The target is a bacterial BlaI/MecI/CopY family transcriptional regulator.

Target sequence: MKELTKGEEQVMQVIWNIGQGFANEIIAAFPEPKPAYNTVLTVIKILENKGFVTHETFCRANRYSAIISKEEYSQRYLGSVVERYFNNSYLDLVSSFAKKENFSIEELESLKKVIDEAIENEKK

Starting minibinder: SLALIIVRFLIFIFYIETGDEEKYQYVKERVNKYAEENGEDDIEGMFNTLIDTVGEFKDEETAQEKLRFLYDFLTN

The predicted pose of the binder on its target:
């Protein structure tokens, strides 16, 4: 999955929070100071090219929405780490973490439960 | 506490991605100090400390965003 820059992430966070919006609505949802209109449009075009954002056209304006959910983006990142470093094994990930941090059995099980629940929620 | 475990897990992921033991220990020490002073139940405070500390590393520009996404994923 393509990575987001800091500026791209800021725009995605806004779009995820409002659900959908025209460019002026996206800008209005930014904290102060608000970004310039043309800056936001440039970033939105990049996000569309990366497959994160789509639009629907109404007369002369586009209403933008997210293609990839925040949860889906986060799960794909964790999955890439597991694939690259832990032979596609979440158990290997958790075991390596436990060895590095010297956790109790109870702490290891609670972390595994959190990861399992997060993965299960993503499948919905 | 589960809060501390989650935050330490995020620090571990940062370590795996960077391969940098010194950055790992530095971030962990800062978060542990926060937890000692403020309690292990303040997950948002510990995570903000993690994010601010990772932001000190100029060669890790995407690390903050990645850790934010993981944090949100794990904490719903």
């Amino acid at each position: 999955m393509k990575e987001l820059t800091k500026g791209e992430e800021q725009v995605m966070q806004v779009i995820w929070n409002i659900g959908q919006g025209f460019a002026n609505e996206i800008i209005a949802a930014f904290p102060e100071p608000k970004p310039a209109y043309n800056t936001v449009l440039t970033v939105i075009k990049i996000l569309e090219n990366k497959g994160f954002v789509t639009h629907e056209t109404f007369c002369r304006a586009n209403r933008y929405s997210a293609i990839i959910s925040k949860e889906e983006y986060s799960q794909r990142y964790l999955g890439s780490v597991v694939e690259r470093y832990f032979n596609n094994s979440y158990l290997d990930l958790v075991s390596s973490f436990a060895k590095k941090e010297n956790f109790s059995i109870e702490e290891l099980e609670s972390l595994k439960k959190v990861i399992d629940e997060a993965i299960e929620n993503e499948k919905k | 506490s589960l809060a501390l475990i989650i935050v330490r897990f995020l620090i571990f992921i940062f370590y795996i991605e960077t391969g940098d033991e010194e950055k790992y220990q530095y971030v962990k020490e800062r978060v542990n100090k926060y937890a000692e002073e403020n309690g292990e139940d303040d997950i948002e405070g510990m995570f903000n400390t993690l994010i601010d500390t990772v932001g000190e590393f100029k060669d890790e520009e995407t690390a903050q965003e990645k850790l934010r996404f993981l944090y949100d994923f794990l904490t719903n």

All structures and binding outcomes here are computed predictions, not measurements.

## Glu17 and Phe73

Problem: What happens with glutamine in place of the binder's Glu17 and tryptophan in place of Phe73? Glu17 hydrogen-bonds to target Tyr77 and Tyr85 and forms a salt bridge with Arg84; Phe73 rests against target Ser74, Gln75, Ala118 and Ile119.

Solution: The variant is predicted to bind more weakly, so the starting design remains the incumbent. Gln17 touches target Tyr77 and Val81 but loses the polar bonds, a plausible cost. Trp73's shift toward target Leu78 may also matter.

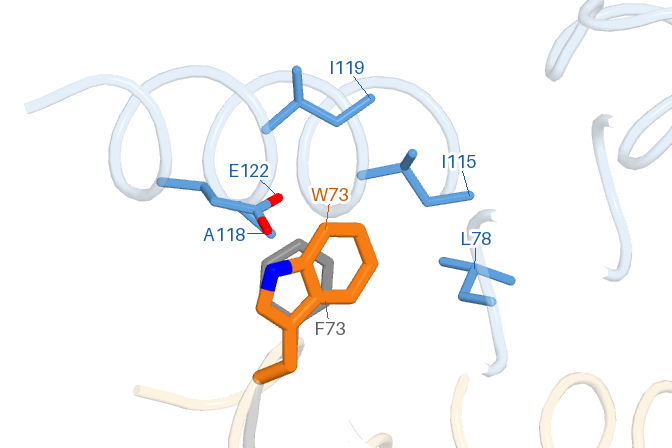
Tryptophan (orange) in place of Phe73 (gray) near target Leu78, Ala118 and Ile119 (blue), with the old binder overlaid on the new pose. In every panel, a dashed line is a polar contact in that particular model; only those that persist from model to model count as bonds in the text.

## Ile13 and Lys28

Problem: How does leucine fare in place of both Ile13 and Lys28? Ile13 grazes target Tyr77, Leu78, Val81 and Leu93, while Lys28 pairs with target Glu101.

Solution: This is a poorer predicted binder and is dropped. Leu13 stays marginal, and uncharged Leu28 cannot keep the salt bridge, which may contribute.

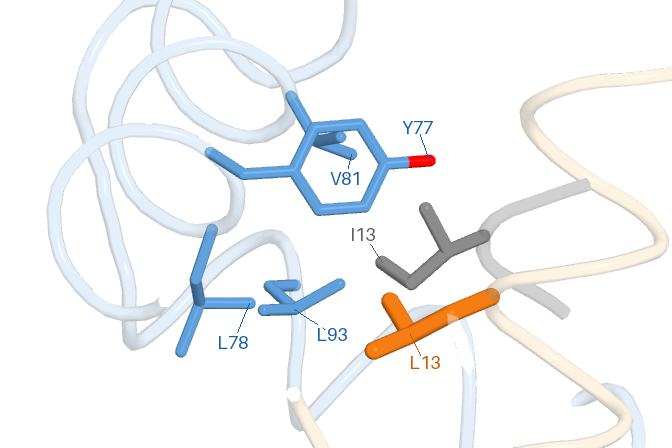
Leucine in place of Ile13, near target Leu78, Val81 and Leu93.

## Ile5 and Lys28

Problem: What about methionine in place of Ile5 and histidine in place of Lys28? Ile5 lies against target Phe103, Glu107 and Leu111; Lys28 pairs with target Glu101.

Solution: Predicted binding is about unchanged, and the incumbent stays. Met5 adds target Phe97, and His28 hydrogen-bonds to target Glu101, perhaps standing in for the salt bridge.

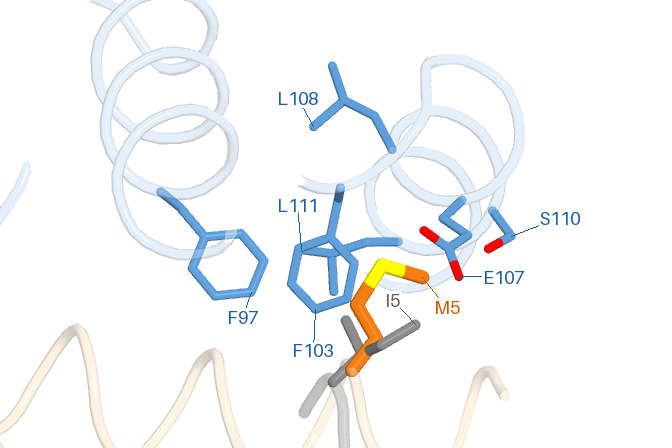
Methionine in place of Ile5, near target Phe97, Phe103 and Leu111.

## Ile5, Arg8, Tyr24 and Leu70

Problem: What follows from methionine in place of Ile5, histidine in place of Arg8, arginine in place of Tyr24 and tryptophan in place of Leu70? Ile5 and Arg8 touch target Phe103, Arg8 and Tyr24 bond with target Glu101, and Leu70 meets target Tyr77 and Leu78.

Solution: The variant scores far below the incumbent and is discarded. Its placement on the target is too uncertain to trace the loss to any one replacement.

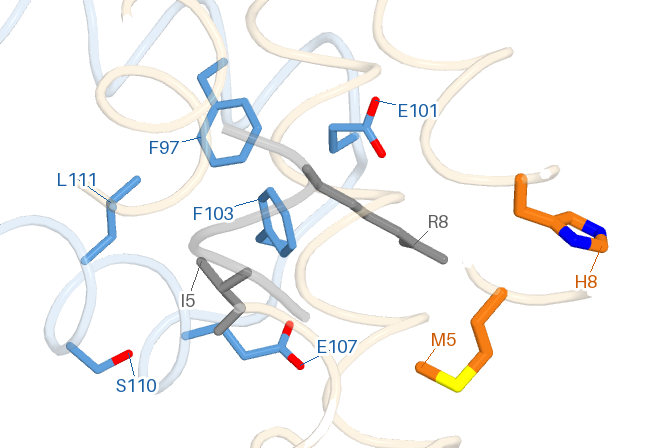
Methionine in place of Ile5 and histidine in place of Arg8, overlaid on the earlier pose near target Glu101 and Phe103.

## Glu17, Ala63, Lys66 and Leu70

Problem: Glu17 pairs with target Arg84, Lys66 and Leu70 lean on target Tyr77, and Ala63 has no consistent partner. What comes of methionine in place of Glu17, valine in place of Ala63, glutamate in place of Lys66 and isoleucine in place of Leu70?

Solution: The variant scores about level with the incumbent, which stays. The binder shifts: Glu66 takes over the bridge to target Arg84, Met17 touches target Tyr85, and Ile70 reaches target Val81, Tyr85 and Phe86. These contacts may offset Glu17's lost bonds and the packing that binder Phe12 and Ile16 give up.

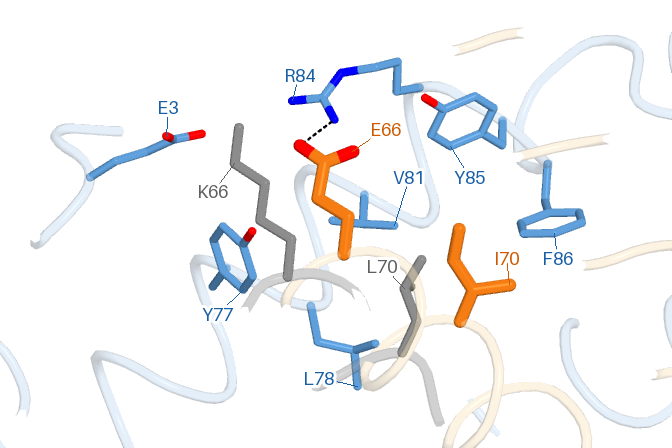
Glutamate in place of Lys66 and isoleucine in place of Leu70, near target Val81, Arg84 and Tyr85.

## Phe12 and Glu17

Problem: What do tryptophan in place of Phe12 and tyrosine in place of Glu17 do? Phe12 nestles among target Phe86, Leu93, Ser96, Phe97 and Lys100; Glu17 bonds with target Tyr77, Arg84 and Tyr85.

Solution: They are predicted to impair binding greatly and are dropped. No reliable arrangement emerges, so crowding by the larger rings and loss of Glu17's charge are only possible explanations.

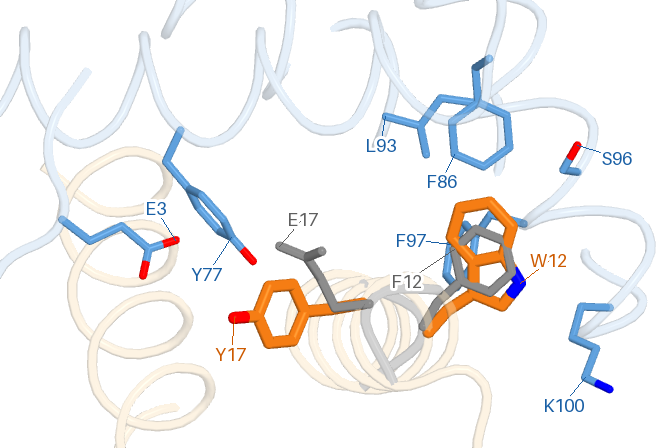
Tryptophan in place of Phe12 and tyrosine in place of Glu17, overlaid on the earlier pose near target Tyr77, Phe86 and Phe97.

## Lys66 and Leu74

Problem: Lys66 touches target Tyr77, and Leu74 touches target Val114 and Ile115. How does tyrosine fare in place of each?

Solution: The result is a far poorer predicted binder, and the incumbent stands. Tyrosine might fit badly against Leu74's aliphatic partners, but the modelled complex is too uncertain to tell.

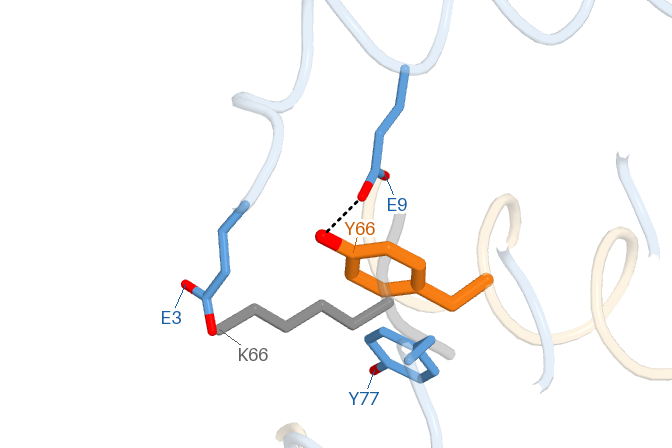
Tyrosine in place of Lys66, with target Glu3, Glu9 and Tyr77.

## Thr62 and Phe69

Problem: What does leucine in place of both Thr62 and Phe69 bring? Thr62 has no regular partner, while Phe69 contacts target Glu9, Trp16, Lys70, Tyr73 and Ser74.

Solution: The variant is predicted to bind more tightly and becomes the incumbent. Leu69 keeps much of the packing and the backbone hydrogen bond to target Ser74, while Leu62 brushes target Glu9. Binder Lys66 gains a salt bridge to target Glu9 and a hydrogen bond to target Tyr73. Removing the ring may leave room for these polar partners to meet.

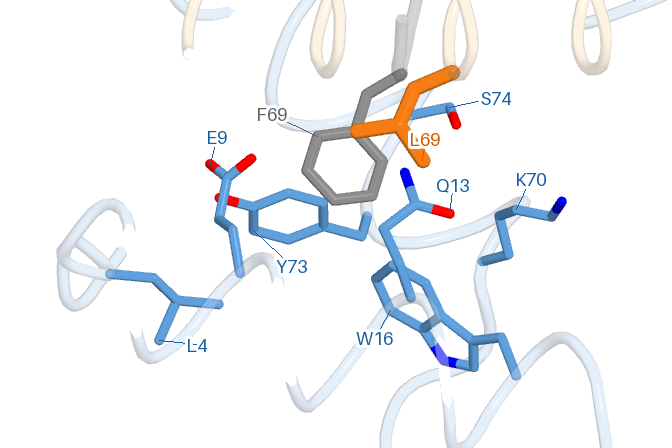
Leucine in place of Phe69, near target Glu9, Trp16, Lys70 and Tyr73.

## Arg8, Phe9, Phe12 and Tyr24

Problem: Binder Arg8, Phe9 and Phe12 gather around target Phe97, and Tyr24 contacts target Lys100 and Glu101. What happens with methionine in place of Arg8 and Phe12, tyrosine in place of Phe9 and leucine in place of Tyr24?

Solution: This variant is predicted to bind far more weakly and is set aside. It cannot be placed reliably, though disturbing aromatic packing and polar bonds together is a plausible cause.

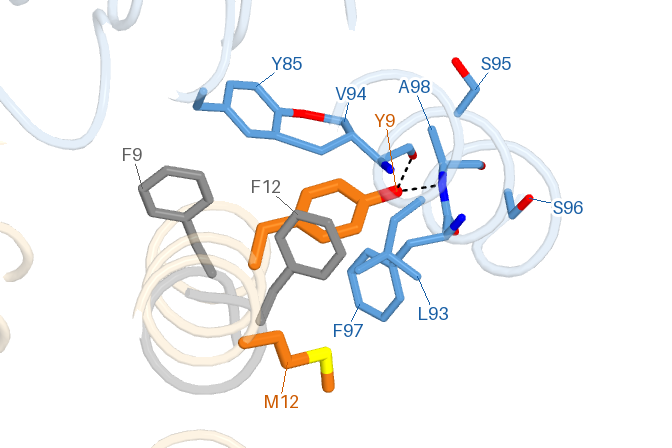
Tyrosine in place of Phe9 and methionine in place of Phe12, with target Leu93, Ser96 and Phe97.

## Ala63 and Phe73

Problem: What about leucine in place of Ala63 and methionine in place of Phe73? Ala63 lacks a lasting contact; Phe73 now touches target Glu71, Ser74, Gln75, Ala118 and Ile119.

Solution: The pair is predicted to improve binding, and both are carried forward. Met73 and binder Leu70 pick up target Leu78, and Leu63 grazes target Tyr77. Flexible methionine may let the helix settle against this hydrophobic surface, although neither replacement is tested alone.

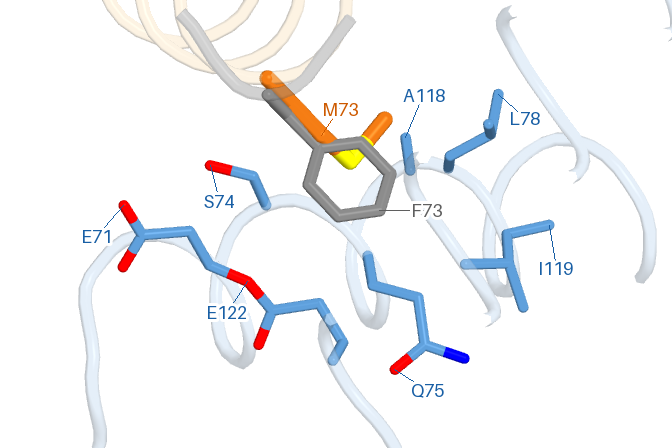
Methionine in place of Phe73, near target Ser74, Gln75, Leu78 and Ala118.

## Leu69 and Met73

Problem: How do lysine in place of Leu69 and leucine in place of Met73 fare? Leu69 sits against target Lys70 and Tyr73, and Met73 against target Ser74, Gln75, Leu78 and Ala118.

Solution: The variant scores below the incumbent and is dropped. Lys69 moves to target Glu71 and Ser74, and Leu73 toward target Glu122. Binder Asp72 loses its bridge to target Lys70, and Lys66 its bond to target Tyr73. A positive charge beside target Lys70 may unsettle this patch.

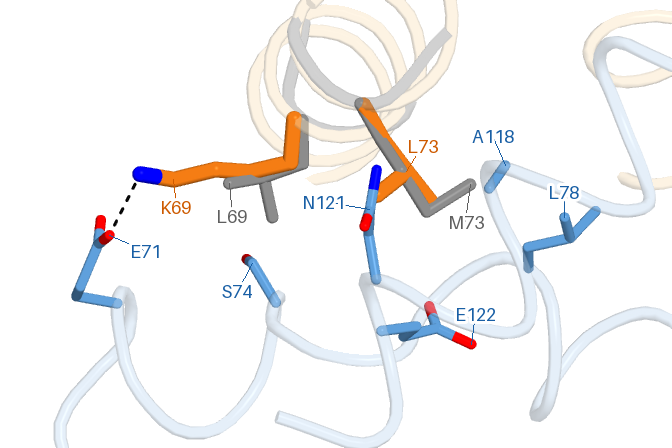
Lysine in place of Leu69 and leucine in place of Met73 near target Glu71, Ser74 and Leu78, with the old binder overlaid on the new pose.

## Leu4, Ile6, Glu61 and Glu65

Problem: What comes of tyrosine in place of the binder's Leu4, lysine in place of Ile6, aspartate in place of Glu61 and arginine in place of Glu65? The first two lack consistent contacts, Glu61 skims target Lys6, and Glu65 skims target Glu9 and Gln13.

Solution: This is a better predicted binder, so all four join the incumbent. Arg65 lies against target Lys6 and forms a salt bridge with target Glu9, while binder Lys66 gains one with target Glu3. Better charge matching may outweigh lost packing on target Ser110 and Leu111, though the credit belongs to the whole set.

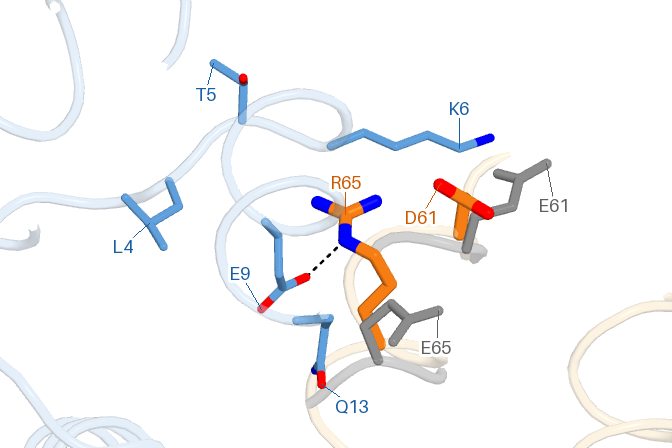
Arginine in place of Glu65 and aspartate in place of Glu61, near target Lys6, Glu9 and Gln13.

## Ile16 and Asp20

Problem: Ile16 touches target Tyr85 and Phe86, while Asp20 sits in a binder loop without a regular partner. What do valine in place of Ile16 and serine in place of Asp20 do?

Solution: Predicted binding hardly moves, and neither is kept. Val16 retains both partners, suggesting that a smaller branched side chain suffices.

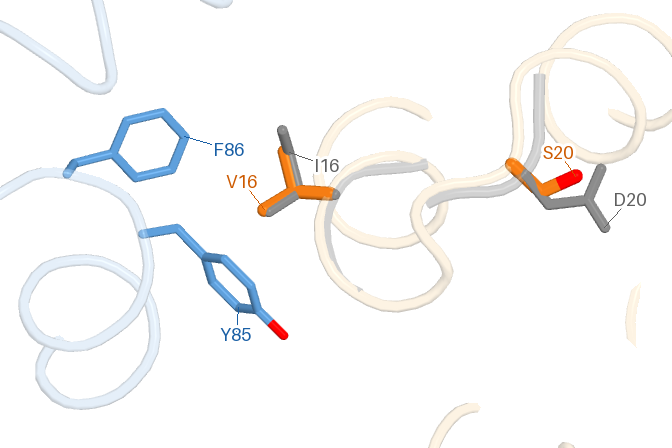
Valine in place of Ile16 and serine in place of Asp20, with target Tyr85 and Phe86.

## Tyr15, Glu17, Glu21 and Lys66

Problem: What follows from tryptophan in place of Tyr15, valine in place of Glu17, aspartate in place of Glu21 and arginine in place of Lys66? Tyr15 and Glu21 engage target Lys100; Glu17 engages target Tyr77, Arg84 and Tyr85; Lys66 engages target Glu3, Tyr73 and Tyr77.

Solution: The set is predicted to impair binding and is dropped. Trp15 keeps its partner, but Val17 cannot make glutamate's bonds, and shorter Asp21 loses target Lys100. Arg66 takes the bridge to target Glu9 from binder Arg65. The net loss of polar bonds is a likely cause.

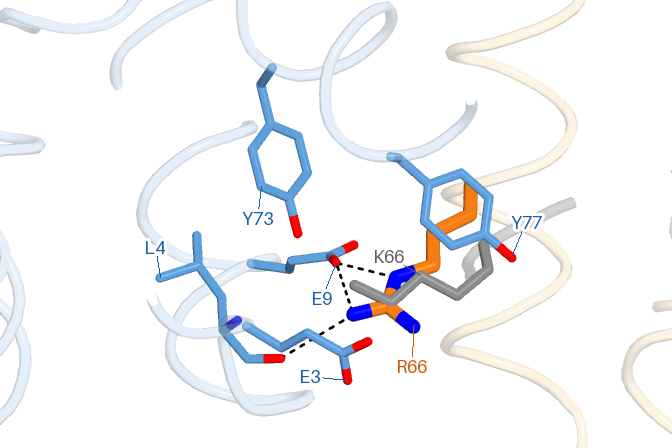
Arginine in place of Lys66, near target Glu3, Leu4, Glu9 and Tyr77.

## Phe9 and Leu70

Problem: How do tryptophan in place of Phe9 and isoleucine in place of Leu70 fare? Phe9 meets target Leu78, Leu93 and Phe97; Leu70 meets target Tyr77.

Solution: The variant scores far below the incumbent, which stays. Trp9 loses target Leu78 and Ile70 keeps its partner, too little change to explain so large a drop.

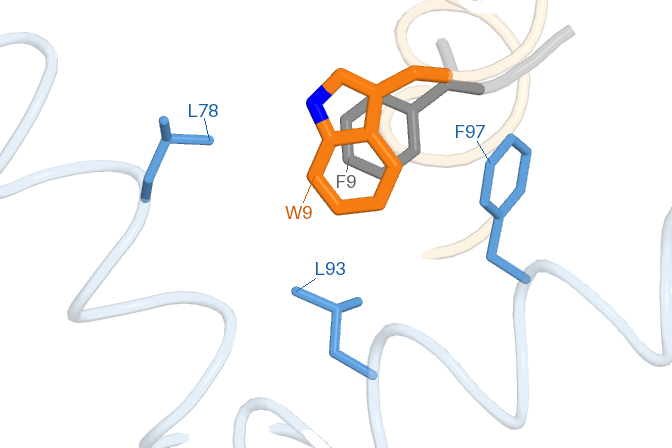
Tryptophan in place of Phe9, near target Leu78, Leu93 and Phe97.

## Val7 and Glu29

Problem: Neither binder Val7 nor Glu29 consistently touches the target. What happens with asparagine in place of Val7 and lysine in place of Glu29?

Solution: The variant is predicted to bind about as tightly and is not adopted. Packing along the first helix shifts, but both new side chains stay out of the interface, probably explaining the tie.

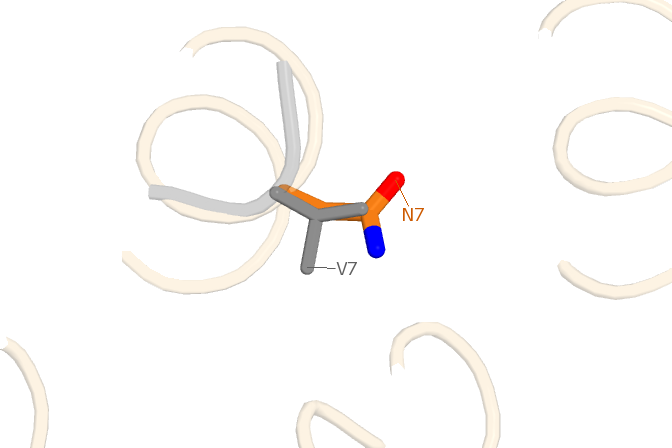
Asparagine in place of Val7, with no target residue near enough to show.

## Lys28 and Lys66

Problem: What about arginine in place of Lys28 and phenylalanine in place of Lys66? Lys28 pairs with target Glu101, and Lys66 bonds with target Glu3 and Tyr73.

Solution: Predicted binding is much the same, so the incumbent remains. Arg28 preserves its salt bridge. Phe66 lies against target Met1, Tyr73 and Tyr77, packing that may compensate for lysine's lost bonds.

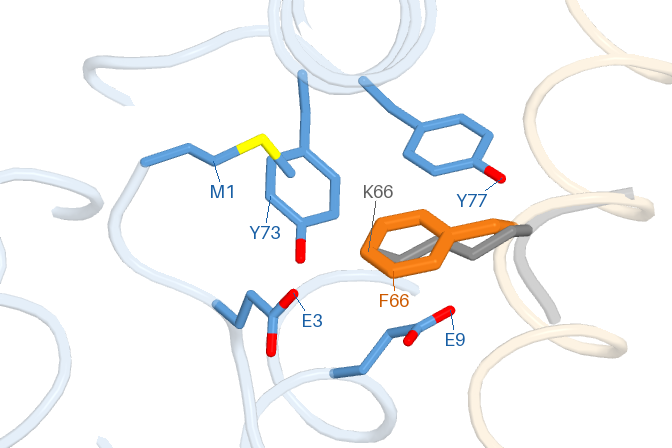
Phenylalanine in place of Lys66, near target Met1, Tyr73 and Tyr77.

## Arg8, Phe9, Tyr24 and Asp72

Problem: What comes of glutamate in place of Arg8, methionine in place of Phe9, arginine in place of Tyr24 and alanine in place of Asp72? Arg8 bridges target Glu101 and Glu107, Phe9 meets target Leu78, Leu93 and Phe97, Tyr24 bonds with target Glu101, and Asp72 pairs with target Lys70.

Solution: This is a far poorer predicted binder and is discarded. No dependable complex emerges, though Glu8 would be expected to repel the target glutamates that arginine attracts.

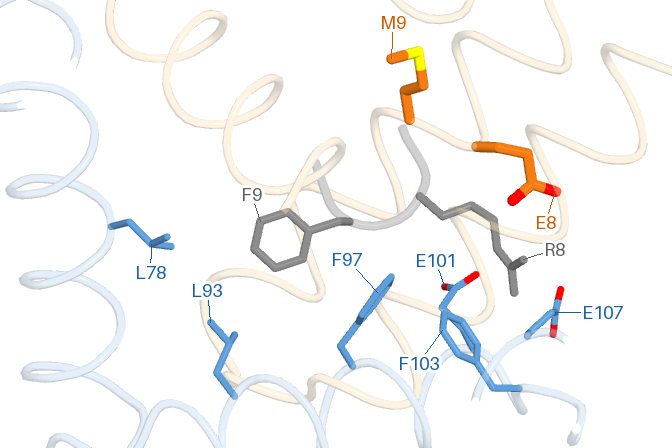
Glutamate in place of Arg8 and methionine in place of Phe9, overlaid on the earlier pose near target Phe97, Glu101 and Glu107.

## What the target wants

The best design carries Tyr4, Lys6, Asp61, Leu62, Leu63, Arg65, Leu69 and Met73. It is predicted to bind far more tightly than the start, with a confidently modelled interface.

Final sequence: SLAYIKVRFLIFIFYIETGDEEKYQYVKERVNKYAEENGEDDIEGMFNTLIDTVGEFKDEDLLQRKLRLLYDMLTN

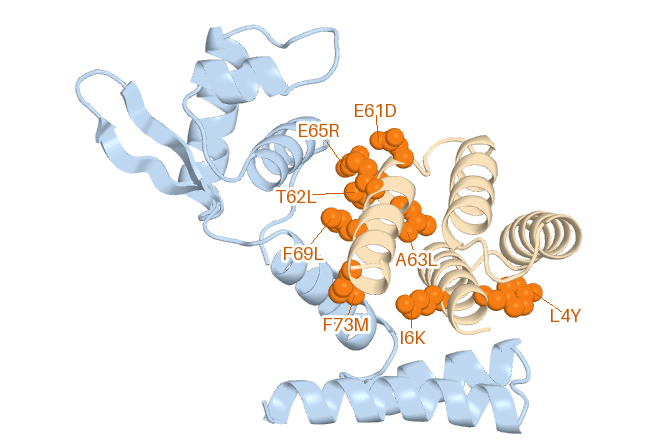
The final complex, with the target pale blue, the binder pale orange and side chains changed from the start as orange spheres.

On the binder's first helix, the predictions favor Phe9 and Phe12 against target Leu93 and Phe97, flanked by hydrophobic side chains at positions 5 and 16. Around that core they favor matched polar partners: Arg8 for target Glu101 and Glu107, Glu17 for target Tyr77, Arg84 and Tyr85, Glu21 for target Lys100, and hydrogen-bond donors at 24 and 28 for target Glu101.

On the fourth helix, they favor leucine at 69 and methionine at 73 over the original rings, Arg65 facing target Glu9, and Asp72 facing target Lys70. Binder position 66 appears able to trade polar bonds for packing.

The predictions argue against removing salt bridges without compensation, and especially against replacing binder Arg8, Phe9 or Phe12: every variant that alters one of these scores far below its incumbent. Since replacements always come in groups, each single-position preference remains an inference.